Scientist: What surface does this minibinder cover on its target, a bacterial acyl-CoA thioesterase? Here are the sequences.

Target: MNDETSHKRPLEVFLPFKVQTYDIDFAGIVSNITYVRWLEDLRLQLLETYYPLDTLIRDGNVPIIQTTQIEYRRPIRMFDKVTGHIWMSEFDSPRWTARMEITVNDKTAATASQSGVFISMLTMKPSAAPESLQKRFDDAMREN

Starting binder: MEKVDISNMTIKEILRLILSMDLPEYFDIMDPEDMRNFLKALLRYYEEKGDEEKVRKVKEALQ

Modelled complex:
């Protein structure tokens, strides 16, 4: 089952974000660099939930990012209630793709994707993704 | 942060840094000297955990 469809969001994680005064640019909206920081927070939370650091070190593999794409759709302002969403959209060892959405009041303000590969910690060259993480993704894809 | 001295960092600190990077930034950190320092941090971690197989593998990689 290839999940190019939007109804499958395996391993989805949510984070609320608080807009800080220094996140606001001269136009009165959240700066693009703040969105990048939010994407990072989302990815690290997904890892902490499903592949925490001690497990990563024990397995000997580390995911690295090869691409990041962001589309900015709506401005975000100082008192908006912001929620970030991330899920795994593809996971075909050694390659992975995560997708993200930033929402305000249930409306999409930005969408993004990040993709990359797993690297062996001993060689820092591409290696197989961890079996436990692949199993979690596969199991979640069967649910529904 | 283009150049980060990782020689005194723990493996967990180094990995948190790596996990937050795009591929181009990653290349700035992992030149041969940084790779050796990374492996030394990993060796200390596995020695503290008593994982003899991983200690052996890291020592072989350091040679």
């Amino acid at each position: 089952m290839n999940d190019e469809t939007s109804h499958k969001r395996p391993l989805e994680v949510f984070l609320p974000f608080k807009v800080q005064t220094y996140d606001i640019d001269f136009a009165g909206i959240v700066s693009n660099i703040t969105y990048v920081r939010w994407l990072e927070d989302l990815r690290l939370q997904l890892l902490e939930t499903y592949y925490p650091l001690d497990t990563l070190i024990r397995d000997g593999n580390v995911p690295i990012i090869q691409t990041t794409q962001i589309e900015y759709r709506r401005p975000i302002r100082m008192f908006d209630k912001v929620t970030g969403h991330i899920w795994m959209s593809e996971f075909d060892s050694p390659r992975w793709t995560a997708r993200m959405e930033i929402t305000v009041n249930d409306k999409t303000a930005a969408t993004a994707s990040q993709s990359g590969v797993f690297i062996s910690m001993l060689t820092m060259k591409p290696s197989a993704a961890p079996e436990s993480l692949q199993k979690r993704f596969d199991d979640a894809m069967r649910e529904n | 942060m283009e150049k980060v001295d990782i020689s005194n960092m723990t493996i967990k600190e180094i990995l948190r840094l790596i996990l937050s990077m795009d591929l181009p930034e990653y290349f700035d950190i992992m030149d041969p000297e940084d790779m050796r320092n990374f492996l030394k941090a990993l060796l200390r971690y596995y020695e503290e955990k008593g994982d003899e197989e991983k200690v052996r593998k890291v020592k072989e990689a350091l040679q």

Colleague: A largely hydrophobic one. The target presents Leu47, Leu53, Leu56 and Ile57 on helices, Pro63 through Ile65 on a strand, and Met121, Leu122 and Met124 on a loop, alongside charged residues such as Asp54. The structures and effects are all computed, not measured, and come from comparing predicted interfaces.

Scientist: Would a binder with methionine in place of Ile11 and tryptophan in place of Leu19 be a stronger or weaker candidate than the start?

Colleague: Far weaker, the prediction suggests. In the binder's first helix, Ile11 only grazes target Ile57, but Leu19 nestles against target Leu47, Leu56, Val62 and Pro63, and its backbone hydrogen-bonds to target Arg43. The mutant has no reliable placement. Tryptophan may be too bulky there, though the mutations cannot be judged separately.

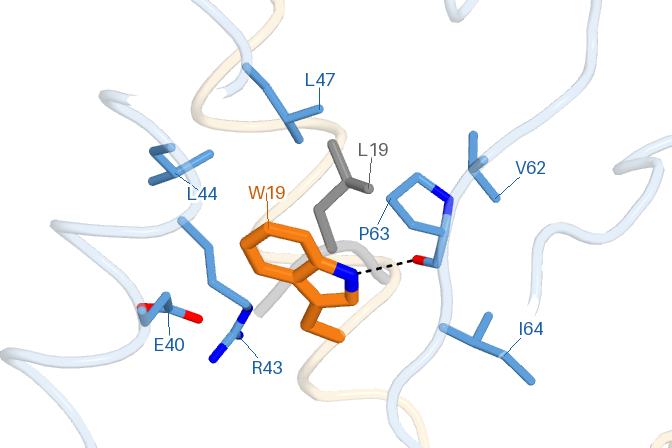
Tryptophan in place of binder Leu19 near target Arg43, Leu47 and Pro63, with the old side chain gray, the new orange and target residues blue. These views use one predicted model apiece and draw its polar contacts as dashes; the description keeps to bonds found in a majority of the models.

Scientist: With arginine in place of Leu15 and tyrosine in place of Met35, would the binder hold on more firmly?

Colleague: No, far less firmly as modelled, and without a convincing bound arrangement. Leu15, in the first helix, lies against target Leu53, Ile57 and Met121, while Met35, in the third, meets target Met124. Burying arginine's charge among hydrophobic groups is plausibly costly, but tyrosine could contribute.

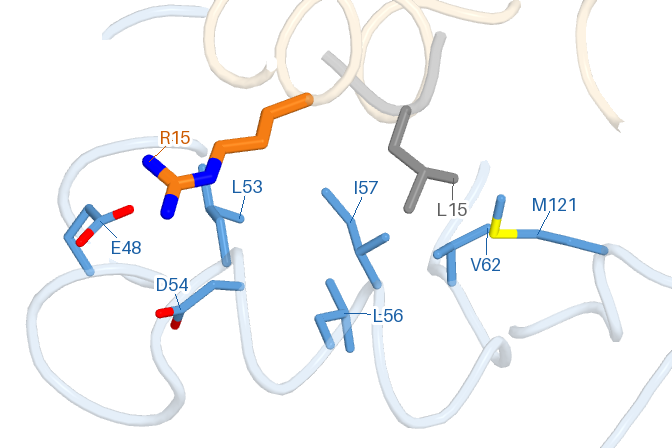
Arginine in place of binder Leu15, near target Leu53, Ile57 and Met121.

Scientist: How do alanine in place of Met30 and isoleucine in place of Ala61 look for binding?

Colleague: Poor; predicted binding deteriorates sharply. Met30 reaches from a binder loop to target Met124, and Ala61 in the fourth helix brushes target Leu122. Alanine may sacrifice packing, or isoleucine may crowd its neighbours, but the mutant's position is too uncertain to tell.

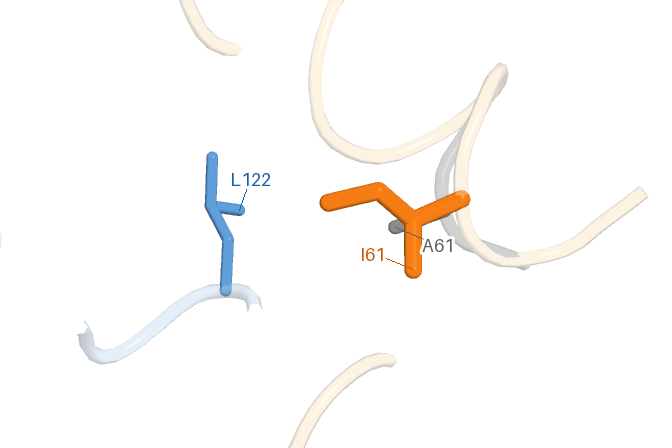
Isoleucine in place of binder Ala61, overlaid on the earlier pose beside target Leu122.

Scientist: Evaluate histidine in place of Asn37 against the incumbent, our best design so far.

Colleague: It probably matches the incumbent in predicted binding. Neither side chain at this third-helix position keeps a steady contact with the target, which may explain the tolerance. The starting design stays.

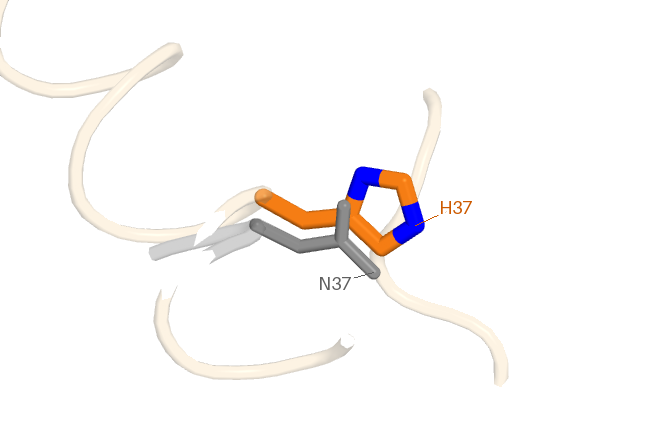
Histidine in place of binder Asn37, with no target residue close enough to draw.

Scientist: Any binding penalty from tryptophan in place of Lys12 and valine in place of Ala61?

Colleague: Yes, a large predicted penalty, with no dependable docking. Lys12, in the first helix, rests against target Leu53 and Ile57 and forms a salt bridge with target Asp54. Tryptophan cannot supply that charge, a possible cause, although valine also adds bulk near target Leu122.

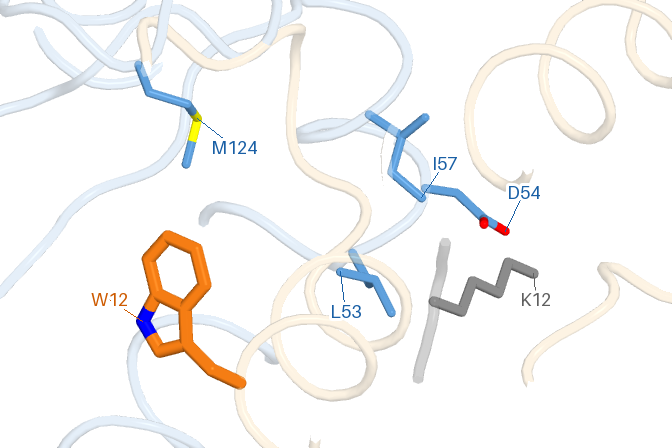
Tryptophan in place of binder Lys12, overlaid on the earlier pose near target Leu53, Asp54 and Ile57.

Scientist: Would proline in place of Met21 and leucine in place of Ala61 make a stronger or weaker candidate?

Colleague: Much weaker, it seems from the prediction, which leaves the placement unresolved. Met21, in a binder loop, only skims target Ile65, as Ala61 does target Leu122. Such light contacts explain little; proline's restricted backbone or leucine's size could be responsible.

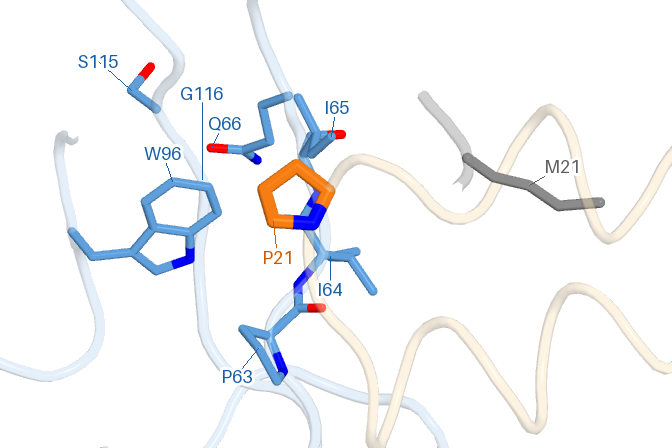
Proline in place of binder Met21, overlaid on the earlier pose near target Ile64, Ile65 and Gln66.

Scientist: Given phenylalanine in place of Tyr26 and glutamine in place of Met35, would the binder grip more firmly?

Colleague: Yes, more firmly, as predicted. Tyr26, in the second helix, contacts target Met124; phenylalanine keeps that contact and adds target Ile64 and Ile119. Gln35 meets target Met124 just as methionine does, and binder Leu15 gains target Leu56. Shedding the hydroxyl may let the ring settle onto the hydrophobic strands, though neither mutation can claim the gain alone. Both carry forward in the new incumbent.

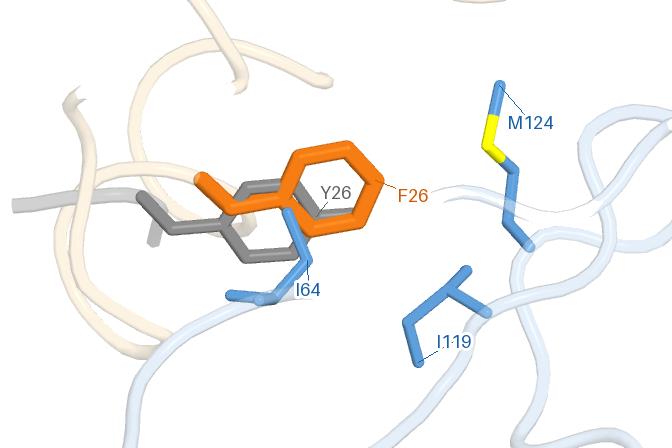
Phenylalanine in place of binder Tyr26, near target Ile64, Ile119 and Met124.

Scientist: How does binding look with valine in place of Ser20 and glutamate in place of Leu23?

Colleague: Very poor in the prediction, which finds no trustworthy arrangement. Ser20, in the first helix, hydrogen-bonds to target Glu40. Leu23, in the second, lies against target Ile64, Gln66 and Val117 and shares a backbone hydrogen bond with target Ile65. Valine lacks serine's hydroxyl and glutamate brings charge to a mostly nonpolar patch, so either could hurt.

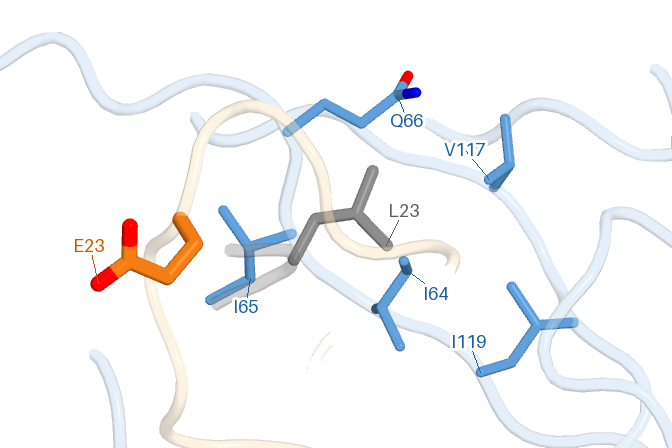
Glutamate in place of binder Leu23, near target Ile64, Ile65, Gln66 and Val117.

Scientist: Weigh proline in place of Leu23 and tyrosine in place of Phe26 against the incumbent.

Colleague: This mutant is expected to underperform it. Pro23 merely brushes target Ile65, without leucine's packing or backbone hydrogen bond, and Tyr26 has no lasting target contact. Binder Phe27 picks up target Ile64 and Ile119, apparently too little compensation, while binder Ser20 loses its bond to target Glu40.

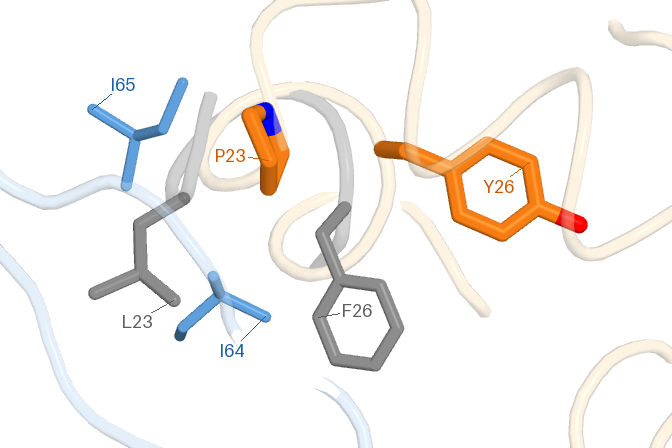
Proline in place of binder Leu23 and tyrosine in place of Phe26 near target Ile64 and Ile65, with the old binder overlaid on the new pose.

Scientist: Is there a penalty for glutamine in place of Leu19 and methionine in place of Val58?

Colleague: Yes, a heavy computed one, and the binder's position becomes uncertain. Leu19 fits against target Leu47, Leu56 and Pro63, where a polar amide would probably be poorly accommodated. Val58, in the fourth helix, meets target Leu122, and the longer methionine might disturb that too.

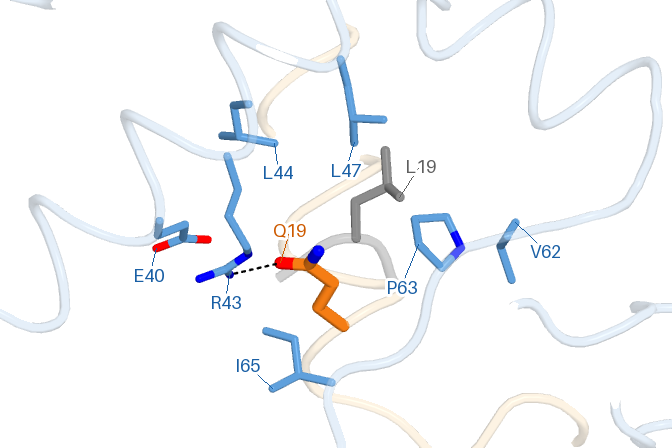
Glutamine in place of binder Leu19, near target Arg43, Leu47 and Pro63.

Scientist: Is the mutant with leucine in place of Ile29 a stronger or weaker candidate?

Colleague: Stronger, the prediction indicates. Neither residue at this second-helix position steadily touches the target, and binder Phe26 even loses target Met124, so contacts don't explain the gain. Leucine generally suits helices better than beta-branched isoleucine, which might help. Leu29 joins Phe26 and Gln35 in the incumbent.

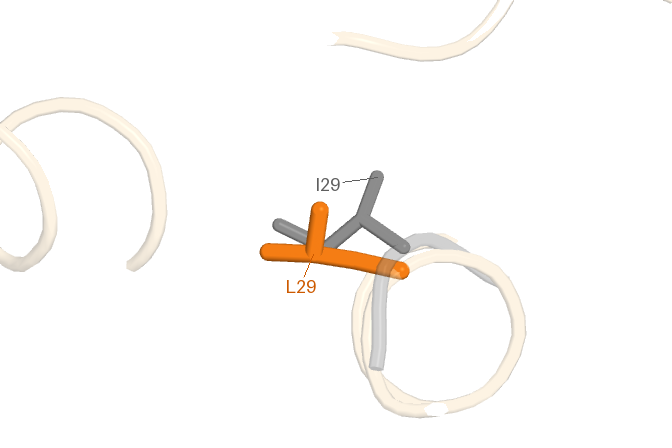
Leucine in place of binder Ile29, with no target residue near enough to show.

Scientist: Would serine in place of Met21 and glutamate in place of Leu42 give a firmer hold?

Colleague: No, a far looser predicted hold, with no settled placement. Met21 only grazes target Ile64 and Ile65, whereas Leu42, in the third helix, presses against target Met121. A carboxylate would probably suit that nonpolar contact badly, although serine's share is unknown.

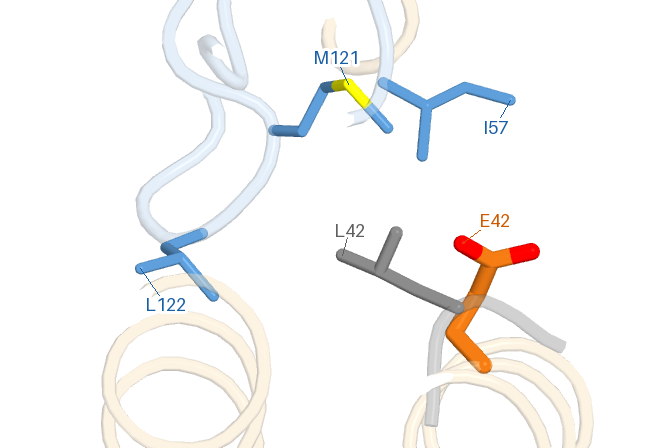
Glutamate in place of binder Leu42, overlaid on the earlier pose near target Ile57, Met121 and Leu122.

Scientist: What is the outlook for alanine in place of Leu23 and tyrosine in place of Phe26?

Colleague: Poor; modelled binding falls steeply. Ala23 scarcely reaches target Ile65, losing the backbone hydrogen bond and leucine's contacts with target Ile64 and Gln66. Tyr26 keeps target Ile64 but not Ile119. Alanine has an ordinary backbone, so leucine's side chain may be what holds that bond in position, though the accompanying tyrosine clouds the inference.

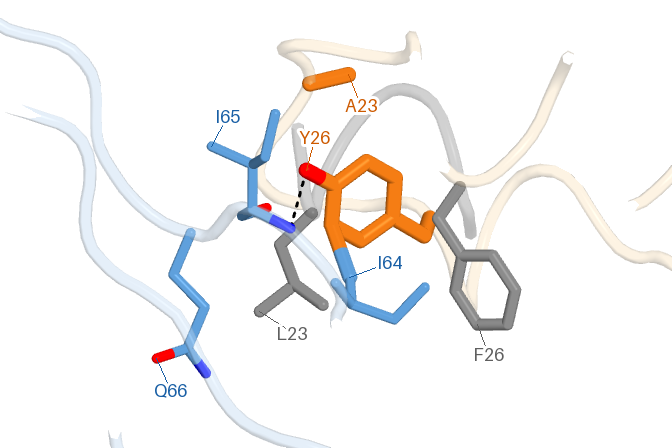
Alanine in place of binder Leu23 and tyrosine in place of Phe26 near target Ile64, Ile65 and Gln66, with the old binder overlaid on the new pose.

Scientist: Evaluate how glycine in place of Asp34 compares with the incumbent.

Colleague: It is predicted to underperform by a wide margin. Neither residue steadily contacts the target, but flexible glycine may loosen the binder's third helix, where it sits. Elsewhere, binder Leu15 loses target Leu53, binder Ser20 loses target Glu40, and binder Ile11 trades target Met121 for Ile57, while binder Phe26 regains target Met124. The effect looks indirect.

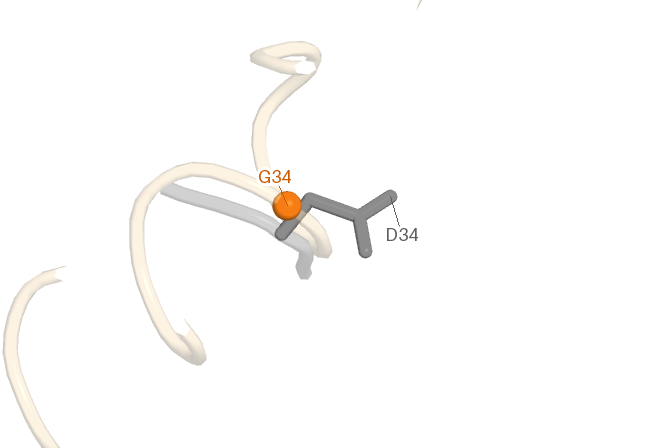
Glycine in place of binder Asp34, with no target residue within drawing range.

Scientist: Any cost to binding from tyrosine in place of Lys12?

Colleague: Yes, a large one, as computed. Tyrosine still lies against target Leu53 and Ile57 and touches target Asp54, but the salt bridge is gone. Hydrogen bonds from binder Tyr45 to target Asp54 and binder Ser20 to target Glu40 also disappear. Packing alone apparently cannot replace the positive charge, which fits the tryptophan mutant at this position too.

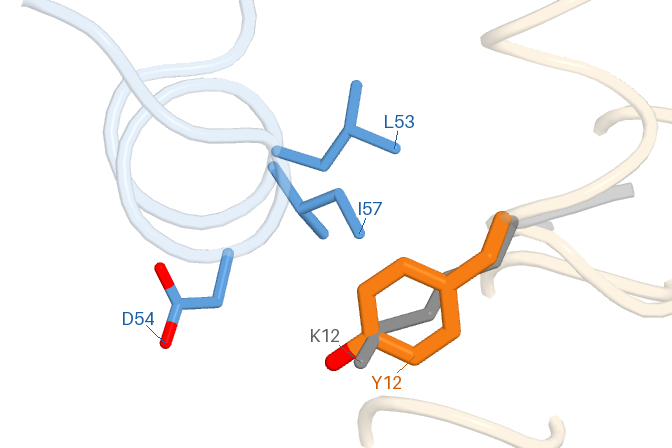
Tyrosine in place of binder Lys12, near target Leu53, Asp54 and Ile57.

Scientist: Would arginine in place of Met30 make the candidate stronger or weaker?

Colleague: Weaker, going by the prediction. Methionine rests on target Met124, whereas arginine finds no steady partner on the target. Binder Leu23 also loses target Gln66 and its backbone bond to target Ile65. New contacts, including binder Phe27 with target Met124, apparently fail to compensate. Methionine may help anchor the loop, consistent with the earlier mutant carrying alanine here.

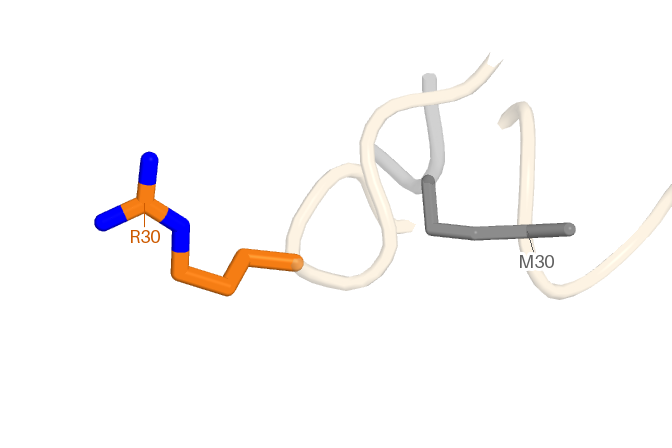
Arginine in place of binder Met30, with the old binder overlaid on the new pose and no target residue close enough to draw.

Scientist: With only proline in place of Met21, would the binder hold on more firmly?

Colleague: No, far less firmly in the prediction, which cannot place it with confidence. Methionine's faint contacts with target Ile64 and Ile65 hardly account for that, so proline may distort the loop leading to binder Leu23. It could also explain the earlier pairing with Leu61, leaving that leucine's own effect unknown.

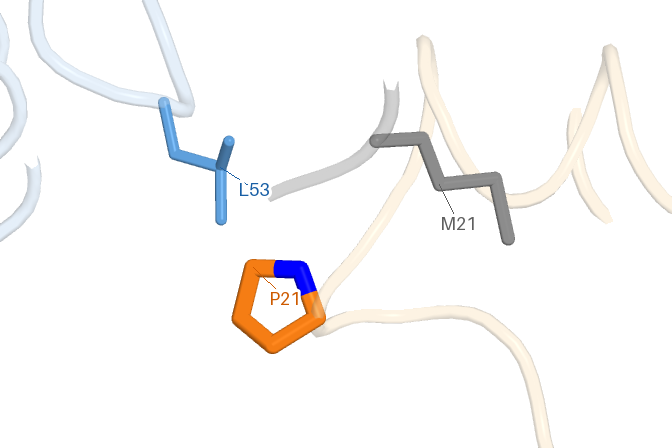
Proline in place of binder Met21, overlaid on the earlier pose with target Leu53.

Scientist: How do methionine in place of Leu19 and alanine in place of Leu42 look?

Colleague: Poor; expected binding drops greatly, and no reliable complex emerges. Both replacements are nonpolar, but methionine may miss leucine's fit against target Leu47, Leu56 and Pro63, and alanine may be too short to reach target Met121. Either could be responsible.

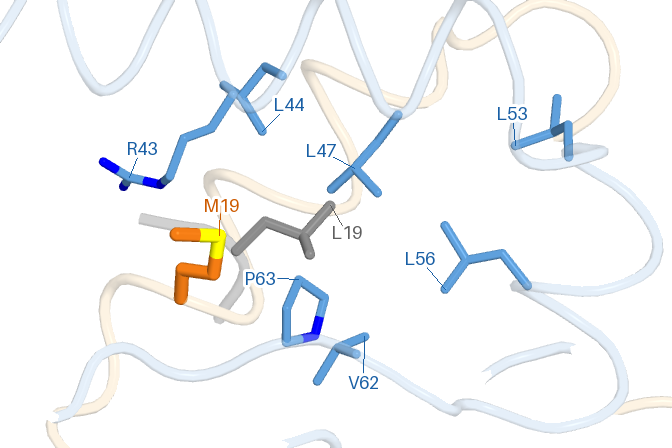
Methionine in place of binder Leu19, near target Leu47, Leu56 and Pro63.

Scientist: Which design comes out best overall?

Colleague: The one with phenylalanine in place of Tyr26, leucine in place of Ile29 and glutamine in place of Met35. It is predicted to bind far better than the start, with a confidently modelled interface.

Final binder: MEKVDISNMTIKEILRLILSMDLPEFFDLMDPEDQRNFLKALLRYYEEKGDEEKVRKVKEALQ

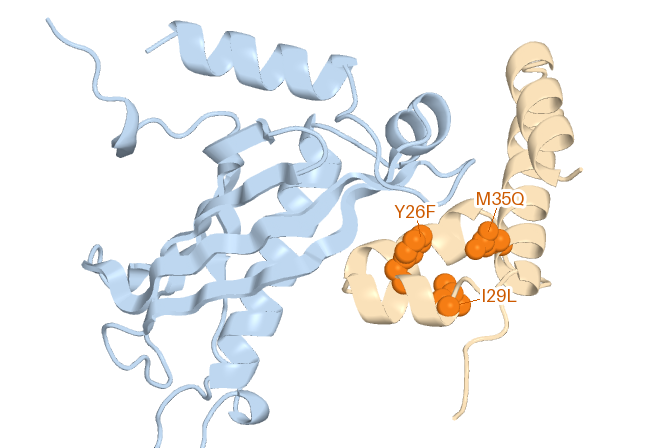
The whole final complex, with the target pale blue, the binder pale orange and side chains that differ from the start as orange spheres.

Scientist: So what does this target want from a binder?

Colleague: The predictions favor closely fitted hydrophobic side chains supported by specific polar contacts. Against the target's helices, that means binder Leu15 and Leu19 for packing, a positive Lys12 for target Asp54, and Ser20 for a hydrogen bond to target Glu40. Binder Tyr45 and Tyr46 combine hydrogen bonding with packing against target Ile57.

Over the target's strands, they favor binder Leu23, with its backbone bond to target Ile65, and a nonpolar ring at binder position 26, whose gain comes together with Gln35. The target's loop around Met121, Leu122 and Met124 is covered mainly by the binder's hydrophobic Met30, Phe38, Leu39, Leu42 and Val58.

They disfavor losing the charge at binder position 12 or putting arginine at 30. Adding polarity or changing size at the interface leucines also looks risky, as does enlarging Ala61, though that evidence comes only from paired mutations. Binder positions with little or no target contact matter too: the predictions favor leucine at 29, and keeping proline out of 21 and glycine out of 34.